The binder covers a mostly helical face of its target, a putative PIN-family toxin component of a toxin-antitoxin system from the Microgenomates group. Leucines, a valine and a tyrosine make up the nonpolar part of this surface, with basic and acidic side chains lying among and around them.

Target sequence: MIKVFLDANVLFSAANSPTGGSAYVVELARAGKLRLFSSRLAVKEAERNLREKSTEAALLRFYDLLDEVTIELFDTNRARAKKSWEYLVGAKDAPILAAAIVSKAQFLITLDKKHFLNPQVLGIDLPIKILRPGGFIENYL

Starting design: MKKALKKFIRSVFRYIEIYFFFKSDDDDDLFFFDDDDDDEDNREKRIEHFIQRAQFLLLLLEQKYERYLFAVRIEQQ

This is the structural model for those sequences.
Amino acid sequence: MIKVFLDANVLFSAANSPTGGSAYVVELARAGKLRLFSSRLAVKEAERNLREKSTEAALLRFYDLLDEVTIELFDTNRARAKKSWEYLVGAKDAPILAAAIVSKAQFLITLDKKHFLNPQVLGIDLPIKILRPGGFIENYL
Amino acid sequence: MKKALKKFIRSVFRYIEIYFFFKSDDDDDLFFFDDDDDDEDNREKRIEHFIQRAQFLLLLLEQKYERYLFAVRIEQQ
């Protein structure tokens, strides 16, 4: 079964835009078609961003998502993650990349153009493929 | 019938888990009297987040209870 690690902005987008690509990936997991992974850090960041930047309806959808869909959580040491990955994705996103690699997911789904979806990161041979929800849906389903 | 009740009970326990999952990251001992934080503005914001989260989880639980009651009523018995 395909294993997919979700960045915080994908968790946010799934709740904020229920008809979008991020939400579609979550719905595939609800249907038992793939396994969702993330980290405690990503889940908590998504909840905070929904509370601060989105609607009550979106936040309610997020809590319902956490009830209805299984998301397996992986965490890493922050200092070690920064040592390994800060040069590539920055200090803030190094823990996410490290957790995704440790999880053994085949894909890290993100919307972050600055730190993940750039030529340097996409050109490196990593043990995980990094792409947008739309790219994942189009090329691997 | 038993499936609908089990699903509802599972959601009750799941929302309790969700509540404490997020509480643990917000300097989460606001419910304990020994909180000695003198920063009134930060304490008030944390309390507001706890209350808001509890209200939302209760609202969702009410919605799932209504679905449970509806499932019971459309049964042919």

The structures and effects on binding described here all come from a prediction model, not from the bench. The 77-residue binder lays two helices on the target. The first runs past the target's Asp67, Leu66, Val43 and Lys44, and the second crosses its Arg51, Leu60 and Tyr63. Every swap is in the binder, and each mutant is built on and compared with the template, meaning the best design so far.

We begin with F21L, F22Y, R53E and L60F. In the template, Phe21 lies against the target's Arg40, Val43, Lys44 and Leu73, and Phe22 against its Val43, Lys44, Glu47, Tyr63 and Leu66. The binder's Arg53 pairs with the target's Glu47, and its Leu60 meets the target's own Leu60, Tyr63 and Asp64. This mutant comes out far behind in the prediction, with no reliable placement on the target. Turning a salt bridge into two facing acids is a plausible cause, but any of the swaps could contribute.

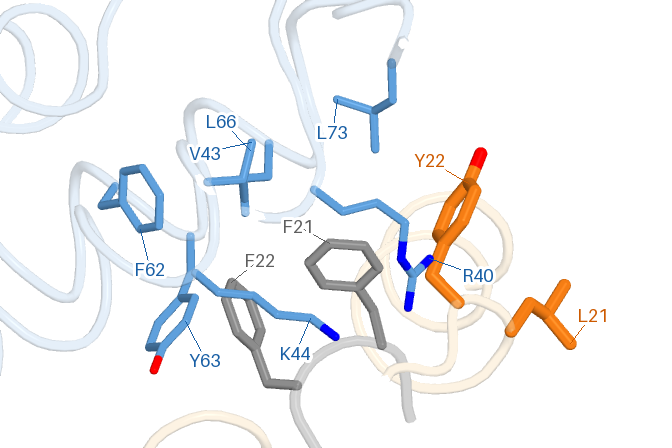
F22Y and F21L are overlaid on the template's pose near the target's Val43, Tyr63 and Leu73, with old side chains gray, new ones orange and target residues blue. In every panel, a dashed line is a polar contact in that particular model; the text goes by what most predictions agree on, which may be fewer bonds.

Next come S11A, R14E, H49N and L57F. On the target, Ser11 hydrogen-bonds to Asp67, Arg14 lies along Asp67 and bonds to the Leu66 backbone, His49 touches Arg51, and Leu57 touches Tyr63. Predicted binding is much weaker, and no convincing complex forms. Glutamate at 14 cannot donate the backbone hydrogen bond and would put a negative charge beside Asp67, though its effect is not isolated here.

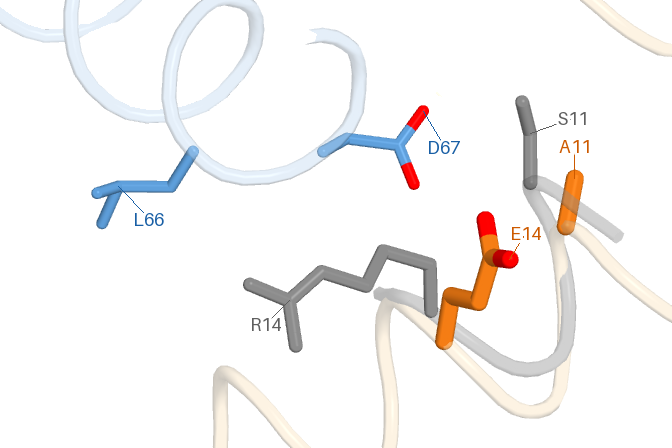
R14E and S11A are shown with the target's Leu66 and Asp67.

Y15H and L60E replace a tyrosine that rests on and hydrogen-bonds to the target's Asp67, and the leucine that covers the target's Leu60, Tyr63 and Asp64. The pair is predicted to be severely damaging. There is no dependable pose to inspect, but a carboxylate at 60 seems poorly suited to a largely nonpolar site with an aspartate at its rim.

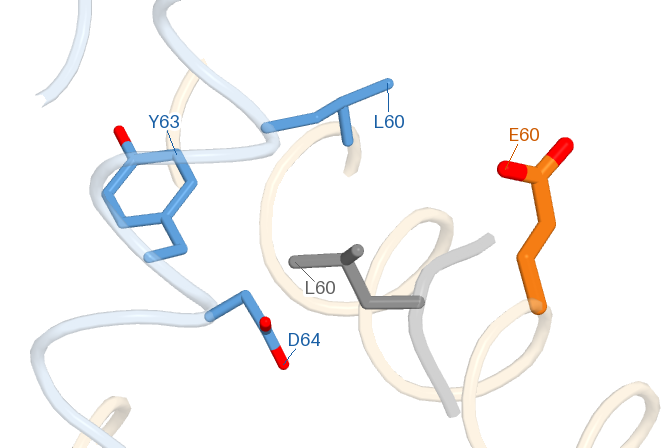
L60E is laid onto the template's pose beside the target's Leu60, Tyr63 and Asp64.

In the mutant carrying D25M and F56L, the outgoing Asp25 has no consistent partner, while Phe56 sits on the target's Glu56, Leu59, Leu60 and Tyr63. It comes out ahead in the prediction and becomes the template. Met25 now lies across the target's Arg40, Leu41 and Lys44, and Leu56 keeps the phenylalanine's neighbors. Nearby, the binder's Asp26 gains a salt bridge to the target's Lys44. Long basic side chains have nonpolar stems, and covering these with methionine may be what helps, although the two swaps share the credit.

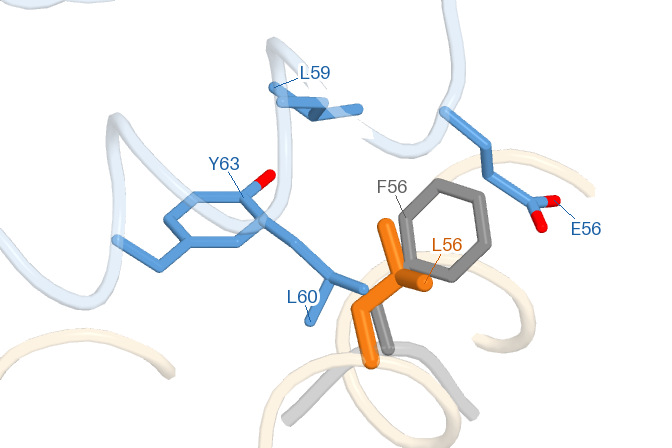
F56L is shown among the target's Glu56, Leu59, Leu60 and Tyr63.

On this template we have I18L, S24N, D29Y and R53S. Ile18 contacts the target's Leu66 and Asp67, while Ser24 and Asp29 only graze its Arg40 and Lys44, respectively. Arg53 pairs with the target's Glu47 and leans on its Tyr63. By the model, the mutant is much less likely to bind. Ser53 hydrogen-bonds to the target's Arg51 but gives up both of those contacts, Leu18 keeps only Leu66, Asn24 remains marginal, and Tyr29 finds no partner. Met25 also slips off the target's Arg40 and Lys44, so the loss may be spread over several sites.

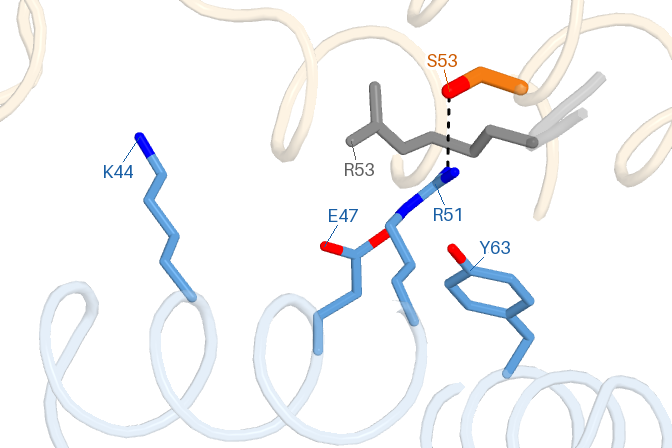
R53S is shown with the target's Lys44, Glu47, Arg51 and Tyr63.

F33Y adds a hydroxyl to a ring that makes no regular contact with the target. The swap is predicted to be tolerated, with essentially no change, and the template stays. Tyr33 is just as unengaged, which probably explains the indifference.

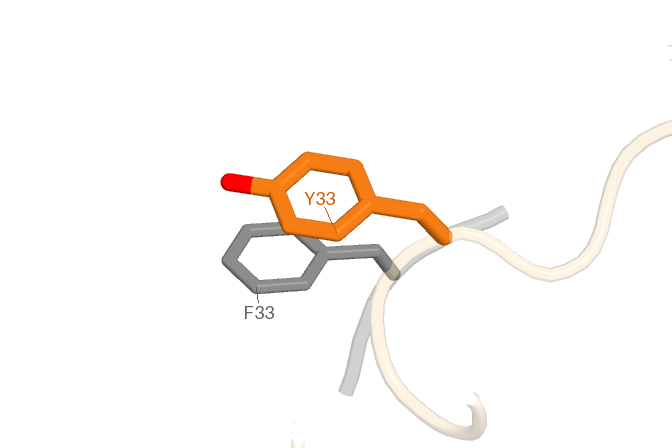
F33Y is shown with no target residue near enough to draw.

M25Y puts an aromatic ring in place of the methionine spanning the target's Arg40, Leu41 and Lys44. Here predicted binding is weaker. Tyr25 holds only Lys44, and the binder's Leu56 loses touch with the target's Glu56. A flexible chain can presumably follow this uneven surface better than a rigid ring can.

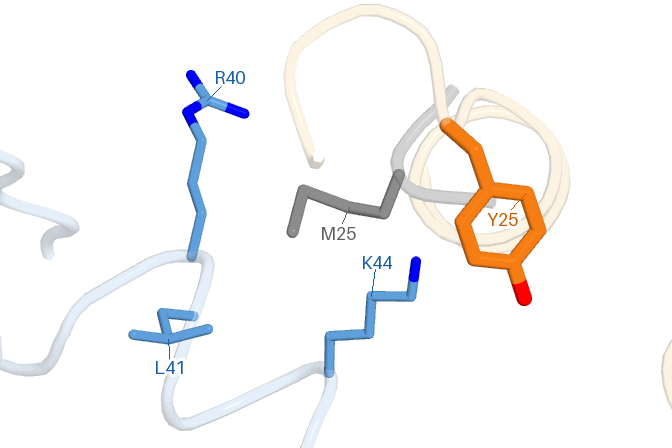
M25Y is shown against the target's Arg40, Leu41 and Lys44.

S11T, D29L, F33Y and Q55R arrive together. Ser11 hydrogen-bonds to the target's Asp67, Asp29 brushes its Lys44, and neither Phe33 nor Gln55 has a stable contact. The combination is predicted to be advantageous, and all four swaps pass into the template. Leu29 settles against the target's Lys44 and Arg55 forms a salt bridge with its Glu56, while Thr11 only skims Asp67 and Tyr33 stays free. The binder's Gln52 picks up hydrogen bonds to the target's Arg51 and Glu56, as His49 and Leu56, respectively, lose a bond and a contact to them. The new packing and charge pair are the likeliest contributors, particularly as F33Y alone changes little.

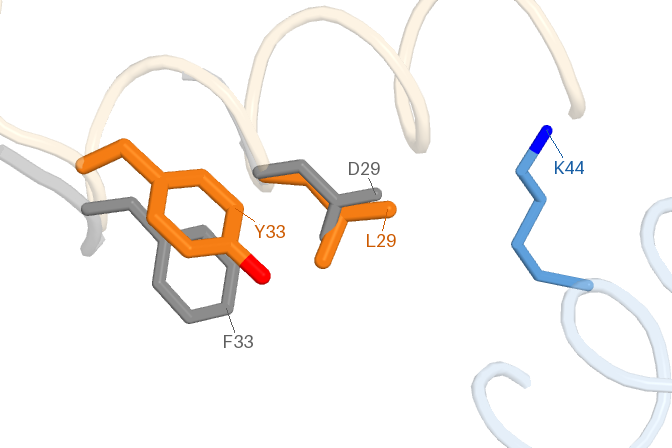
D29L and F33Y are shown with the target's Lys44.

L57I and L60S alter two leucines that both rest on the target's Tyr63, the second also reaching its Leu60 and Asp64. The mutant falls well behind in the prediction and cannot be placed with confidence. Serine would leave much of that nonpolar patch uncovered, and isoleucine's branch near the backbone may fit the tyrosine less well.

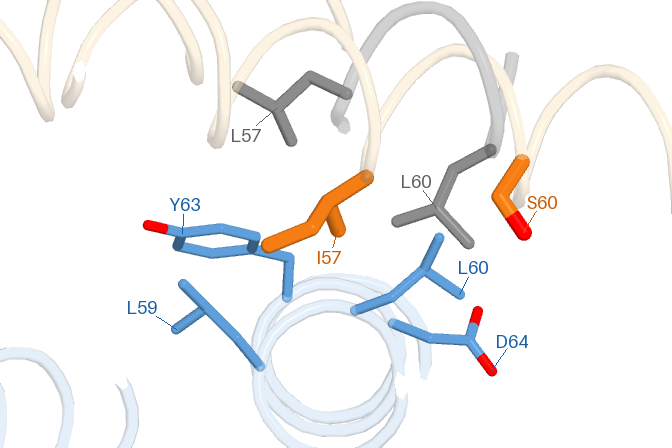
L60S and L57I are overlaid on the template's pose by the target's Leu59, Leu60, Tyr63 and Asp64.

R53Y changes only the arginine that pairs with the target's Glu47 and lies on its Tyr63, close to the positive charges of its Lys44 and Arg51. Predicted binding is far weaker, and the model finds no trustworthy pose. Removing a positive charge from such company might seem helpful, but the result suggests that arginine's salt bridge and long, flexible stem outweigh the repulsion.

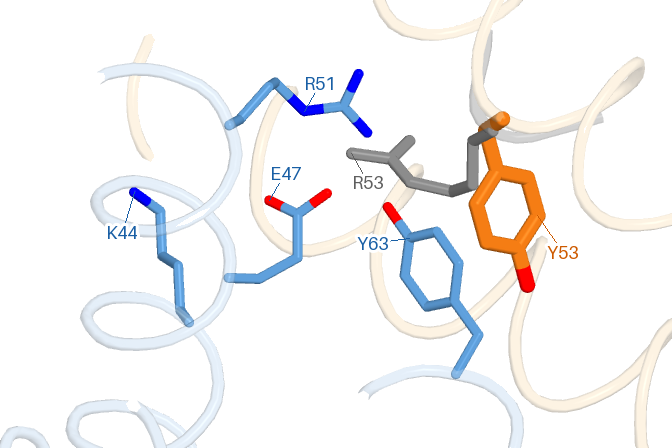
R53Y is shown among the target's Lys44, Glu47, Arg51 and Tyr63.

Another mutant combines Y15W, L29I, R53M and K64P. On the target, Tyr15 contacts Asp67, Leu29 contacts Lys44, Arg53 joins Glu47 and Tyr63, and Lys64 makes salt bridges to Asp64, Asp67 and Glu68. The set is predicted to be highly damaging, and no clear binding mode emerges. Methionine offers length without charge, while proline both removes a charge and tends to break a helix. Either could be costly, and the other two swaps may add to it.

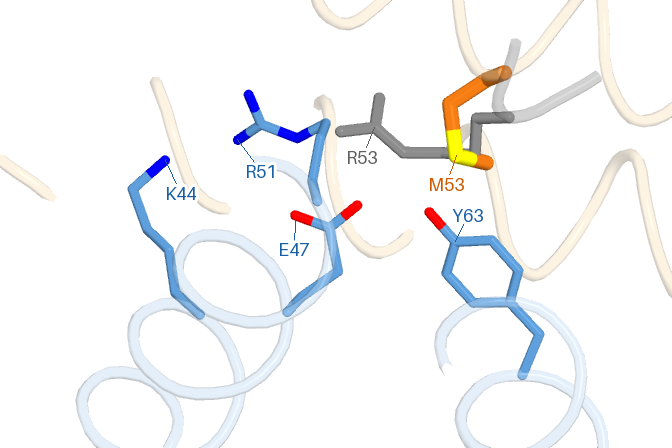
R53M is shown with the target's Lys44, Glu47, Arg51 and Tyr63.

K2I concerns a lysine at the start of the first helix, with no lasting contact to the target. The mutant comes out level in the prediction and is not carried forward. Ile2 finds no partner either, so its added hydrophobicity apparently has nothing to act on.

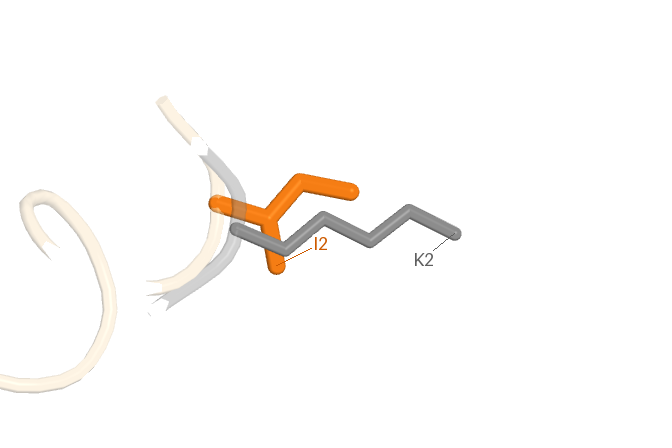
K2I is shown, with no target residue within drawing distance.

With F21D and R55H, the side chains in question are the ring lying on the target's Arg40, Val43 and Leu73, and the arginine paired with its Glu56. This mutant is far less likely to bind, by the model, and its position on the target is uncertain. Aspartate could in principle pair with Arg40 but offers Val43 and Leu73 almost no nonpolar surface. Histidine, shorter and mostly neutral, is probably a poor stand-in for the arginine too.

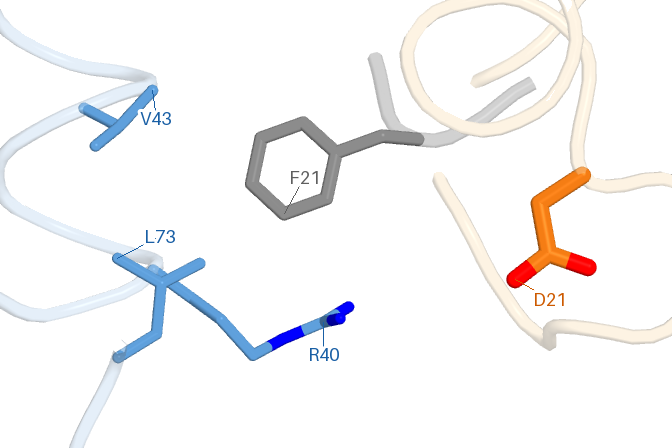
F21D is laid onto the template's pose next to the target's Arg40, Val43 and Leu73.

R53E and L56F reverse the charge facing the target's Glu47 and restore phenylalanine where leucine now touches its Leu59 and Tyr63. The result is much weaker predicted binding, without a credible pose. Since the starting design docks with Phe56, suspicion falls mainly on Glu53. The target's nearby Lys44 and Arg51 do not appear to rescue an acid here.

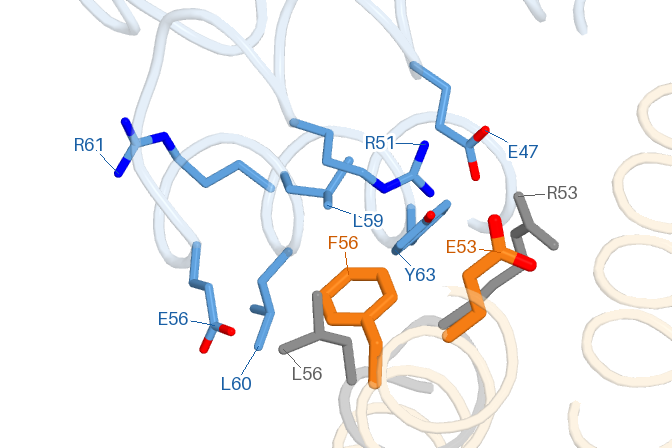
L56F and R53E are overlaid on the template's pose near the target's Glu47, Arg51, Leu59 and Tyr63.

R14Q and F22Y involve the arginine bonded to the target's Leu66 backbone and the ring nestled among its Val43, Lys44, Glu47, Tyr63 and Leu66. Together they come out a long way behind in the prediction, leaving the docking unresolved. Glutamine is shorter than arginine and brings no positive charge to the target's Asp67, and tyrosine may force a hydroxyl into a snug site. We cannot tell which matters more.

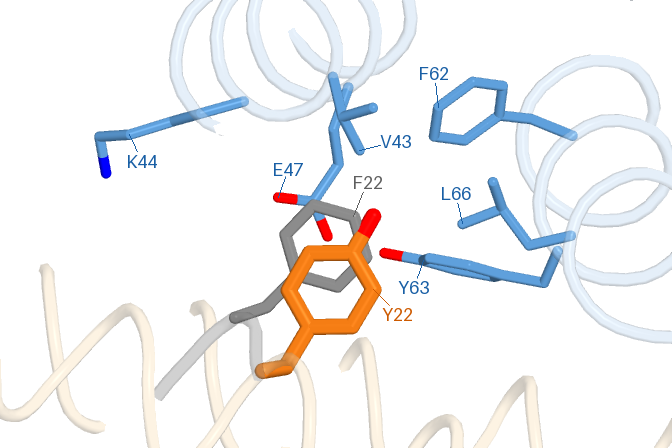
F22Y is shown surrounded by the target's Val43, Lys44, Glu47, Tyr63 and Leu66.

L60I simply moves a methyl branch on the side chain that meets the target's Leu60, Tyr63 and Asp64. The swap is predicted to be damaging. Ile60 keeps the target's leucine and tyrosine but no longer reaches Asp64. Because the two isomers are similarly hydrophobic, the site seems to select for shape as well.

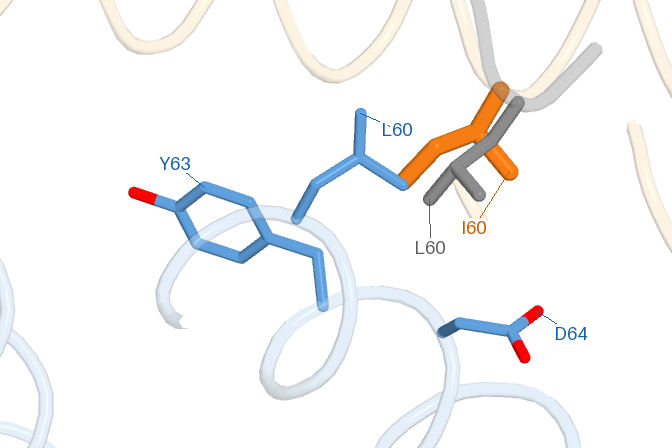
L60I is shown against the target's Leu60, Tyr63 and Asp64.

F21T puts a small polar side chain where the ring covers the target's Arg40, Val43 and Leu73. Predicted binding drops steeply. Thr21 makes only glancing contact with Arg40. The binder's Ser24 gains a hydrogen bond to that arginine, and Met25 trades the target's Leu41 for Val43, but these adjustments do not compensate. As a lone swap, this is good evidence that the ring's broad nonpolar contact matters.

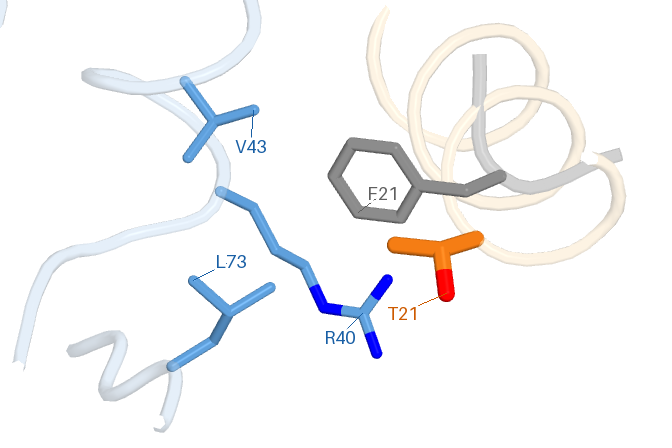
F21T is shown with the target's Arg40, Val43 and Leu73.

Then come I18Y, F22M, Q52R and L60M. On the target, Ile18 touches Leu66 and Asp67, Phe22 sits between Val43 and Tyr63, and Gln52 hydrogen-bonds to Arg51 and Glu56, while the binder's Leu60 rests on the patch around Tyr63. The model makes this mutant much less likely to bind and settles on no firm pose. Three packing side chains change shape at once, and Arg52 would face the target's like-charged Arg51, so no single cause stands out.

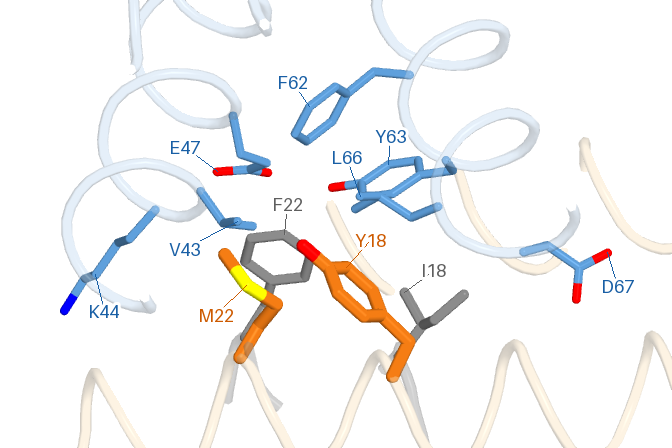
F22M and I18Y are shown near the target's Val43, Tyr63, Leu66 and Asp67.

Y15L replaces the tyrosine that both lies against and hydrogen-bonds to the target's Asp67. Predicted binding is stronger, and the mutant takes over as the template. Leu15 keeps the packing without the hydrogen bond, and the binder's Leu56 regains the target's Glu56. The contacts do not fully explain the gain. Perhaps a compact side chain seats the helix better, while the binder's Arg10 and Lys64 already supply Asp67 with polar partners.

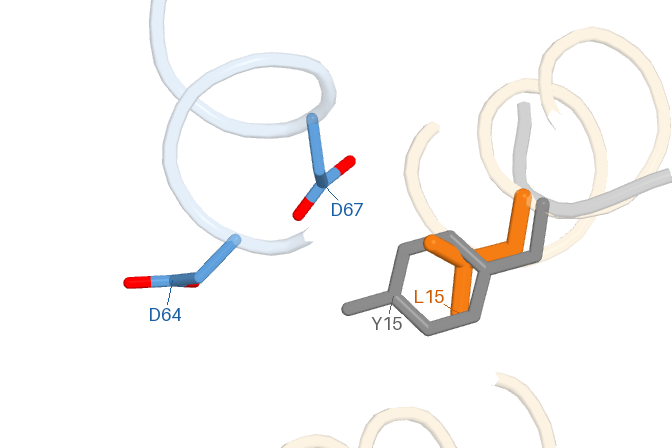
Y15L is shown beside the target's Asp64 and Asp67.

That mutant is the best design of the run, carrying S11T, Y15L, D25M, D29L, F33Y, Q55R and F56L. It comes out far ahead of the starting design in the prediction, with a confidently modelled interface.

Final design: MKKALKKFIRTVFRLIEIYFFFKSMDDDLLFFYDDDDDDEDNREKRIEHFIQRARLLLLLLEQKYERYLFAVRIEQQ

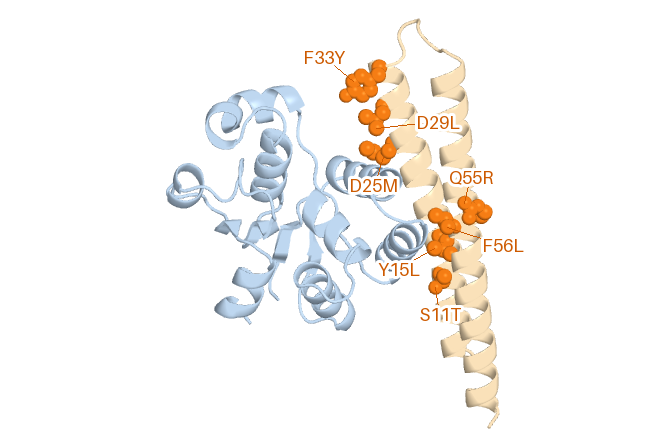
The whole final complex is shown with the target pale blue, the binder pale orange and the side chains that differ from the start as orange spheres.

What the predictions favor on this target is well-fitted nonpolar packing bordered by complementary charges. Single swaps make the clearest case for phenylalanine at binder position 21 over the target's Val43 and Leu73, arginine at 53 on its Glu47 and Tyr63, and leucine at 60 on its Leu60 and Tyr63. They also favor methionine over tyrosine at 25, and leucine over tyrosine at 15.

Other preferences rest on grouped swaps and are less certain. They include keeping the binder's Ile18, Phe22, Leu56 and Leu57 on the nonpolar surface and Leu29 along the target's Lys44. The acidic edge formed by the target's Asp64, Asp67 and Glu68 is met by the binder's Arg10, Arg14 and Lys64, and the target's Glu56 by Arg55 and Gln52. In the final model, the binder's Asp26 and Asp28 likewise pair with the target's Lys44 and Arg40, though neither is tested.

The predictions argue against small polar side chains at binder positions 21 and 60, against replacing Arg53, and against setting acids opposite the target's Glu47 or Asp67. Even an isomer can carry a predicted cost in a packed site, whereas the swaps tried away from the interface, at 2 and 33, make little difference.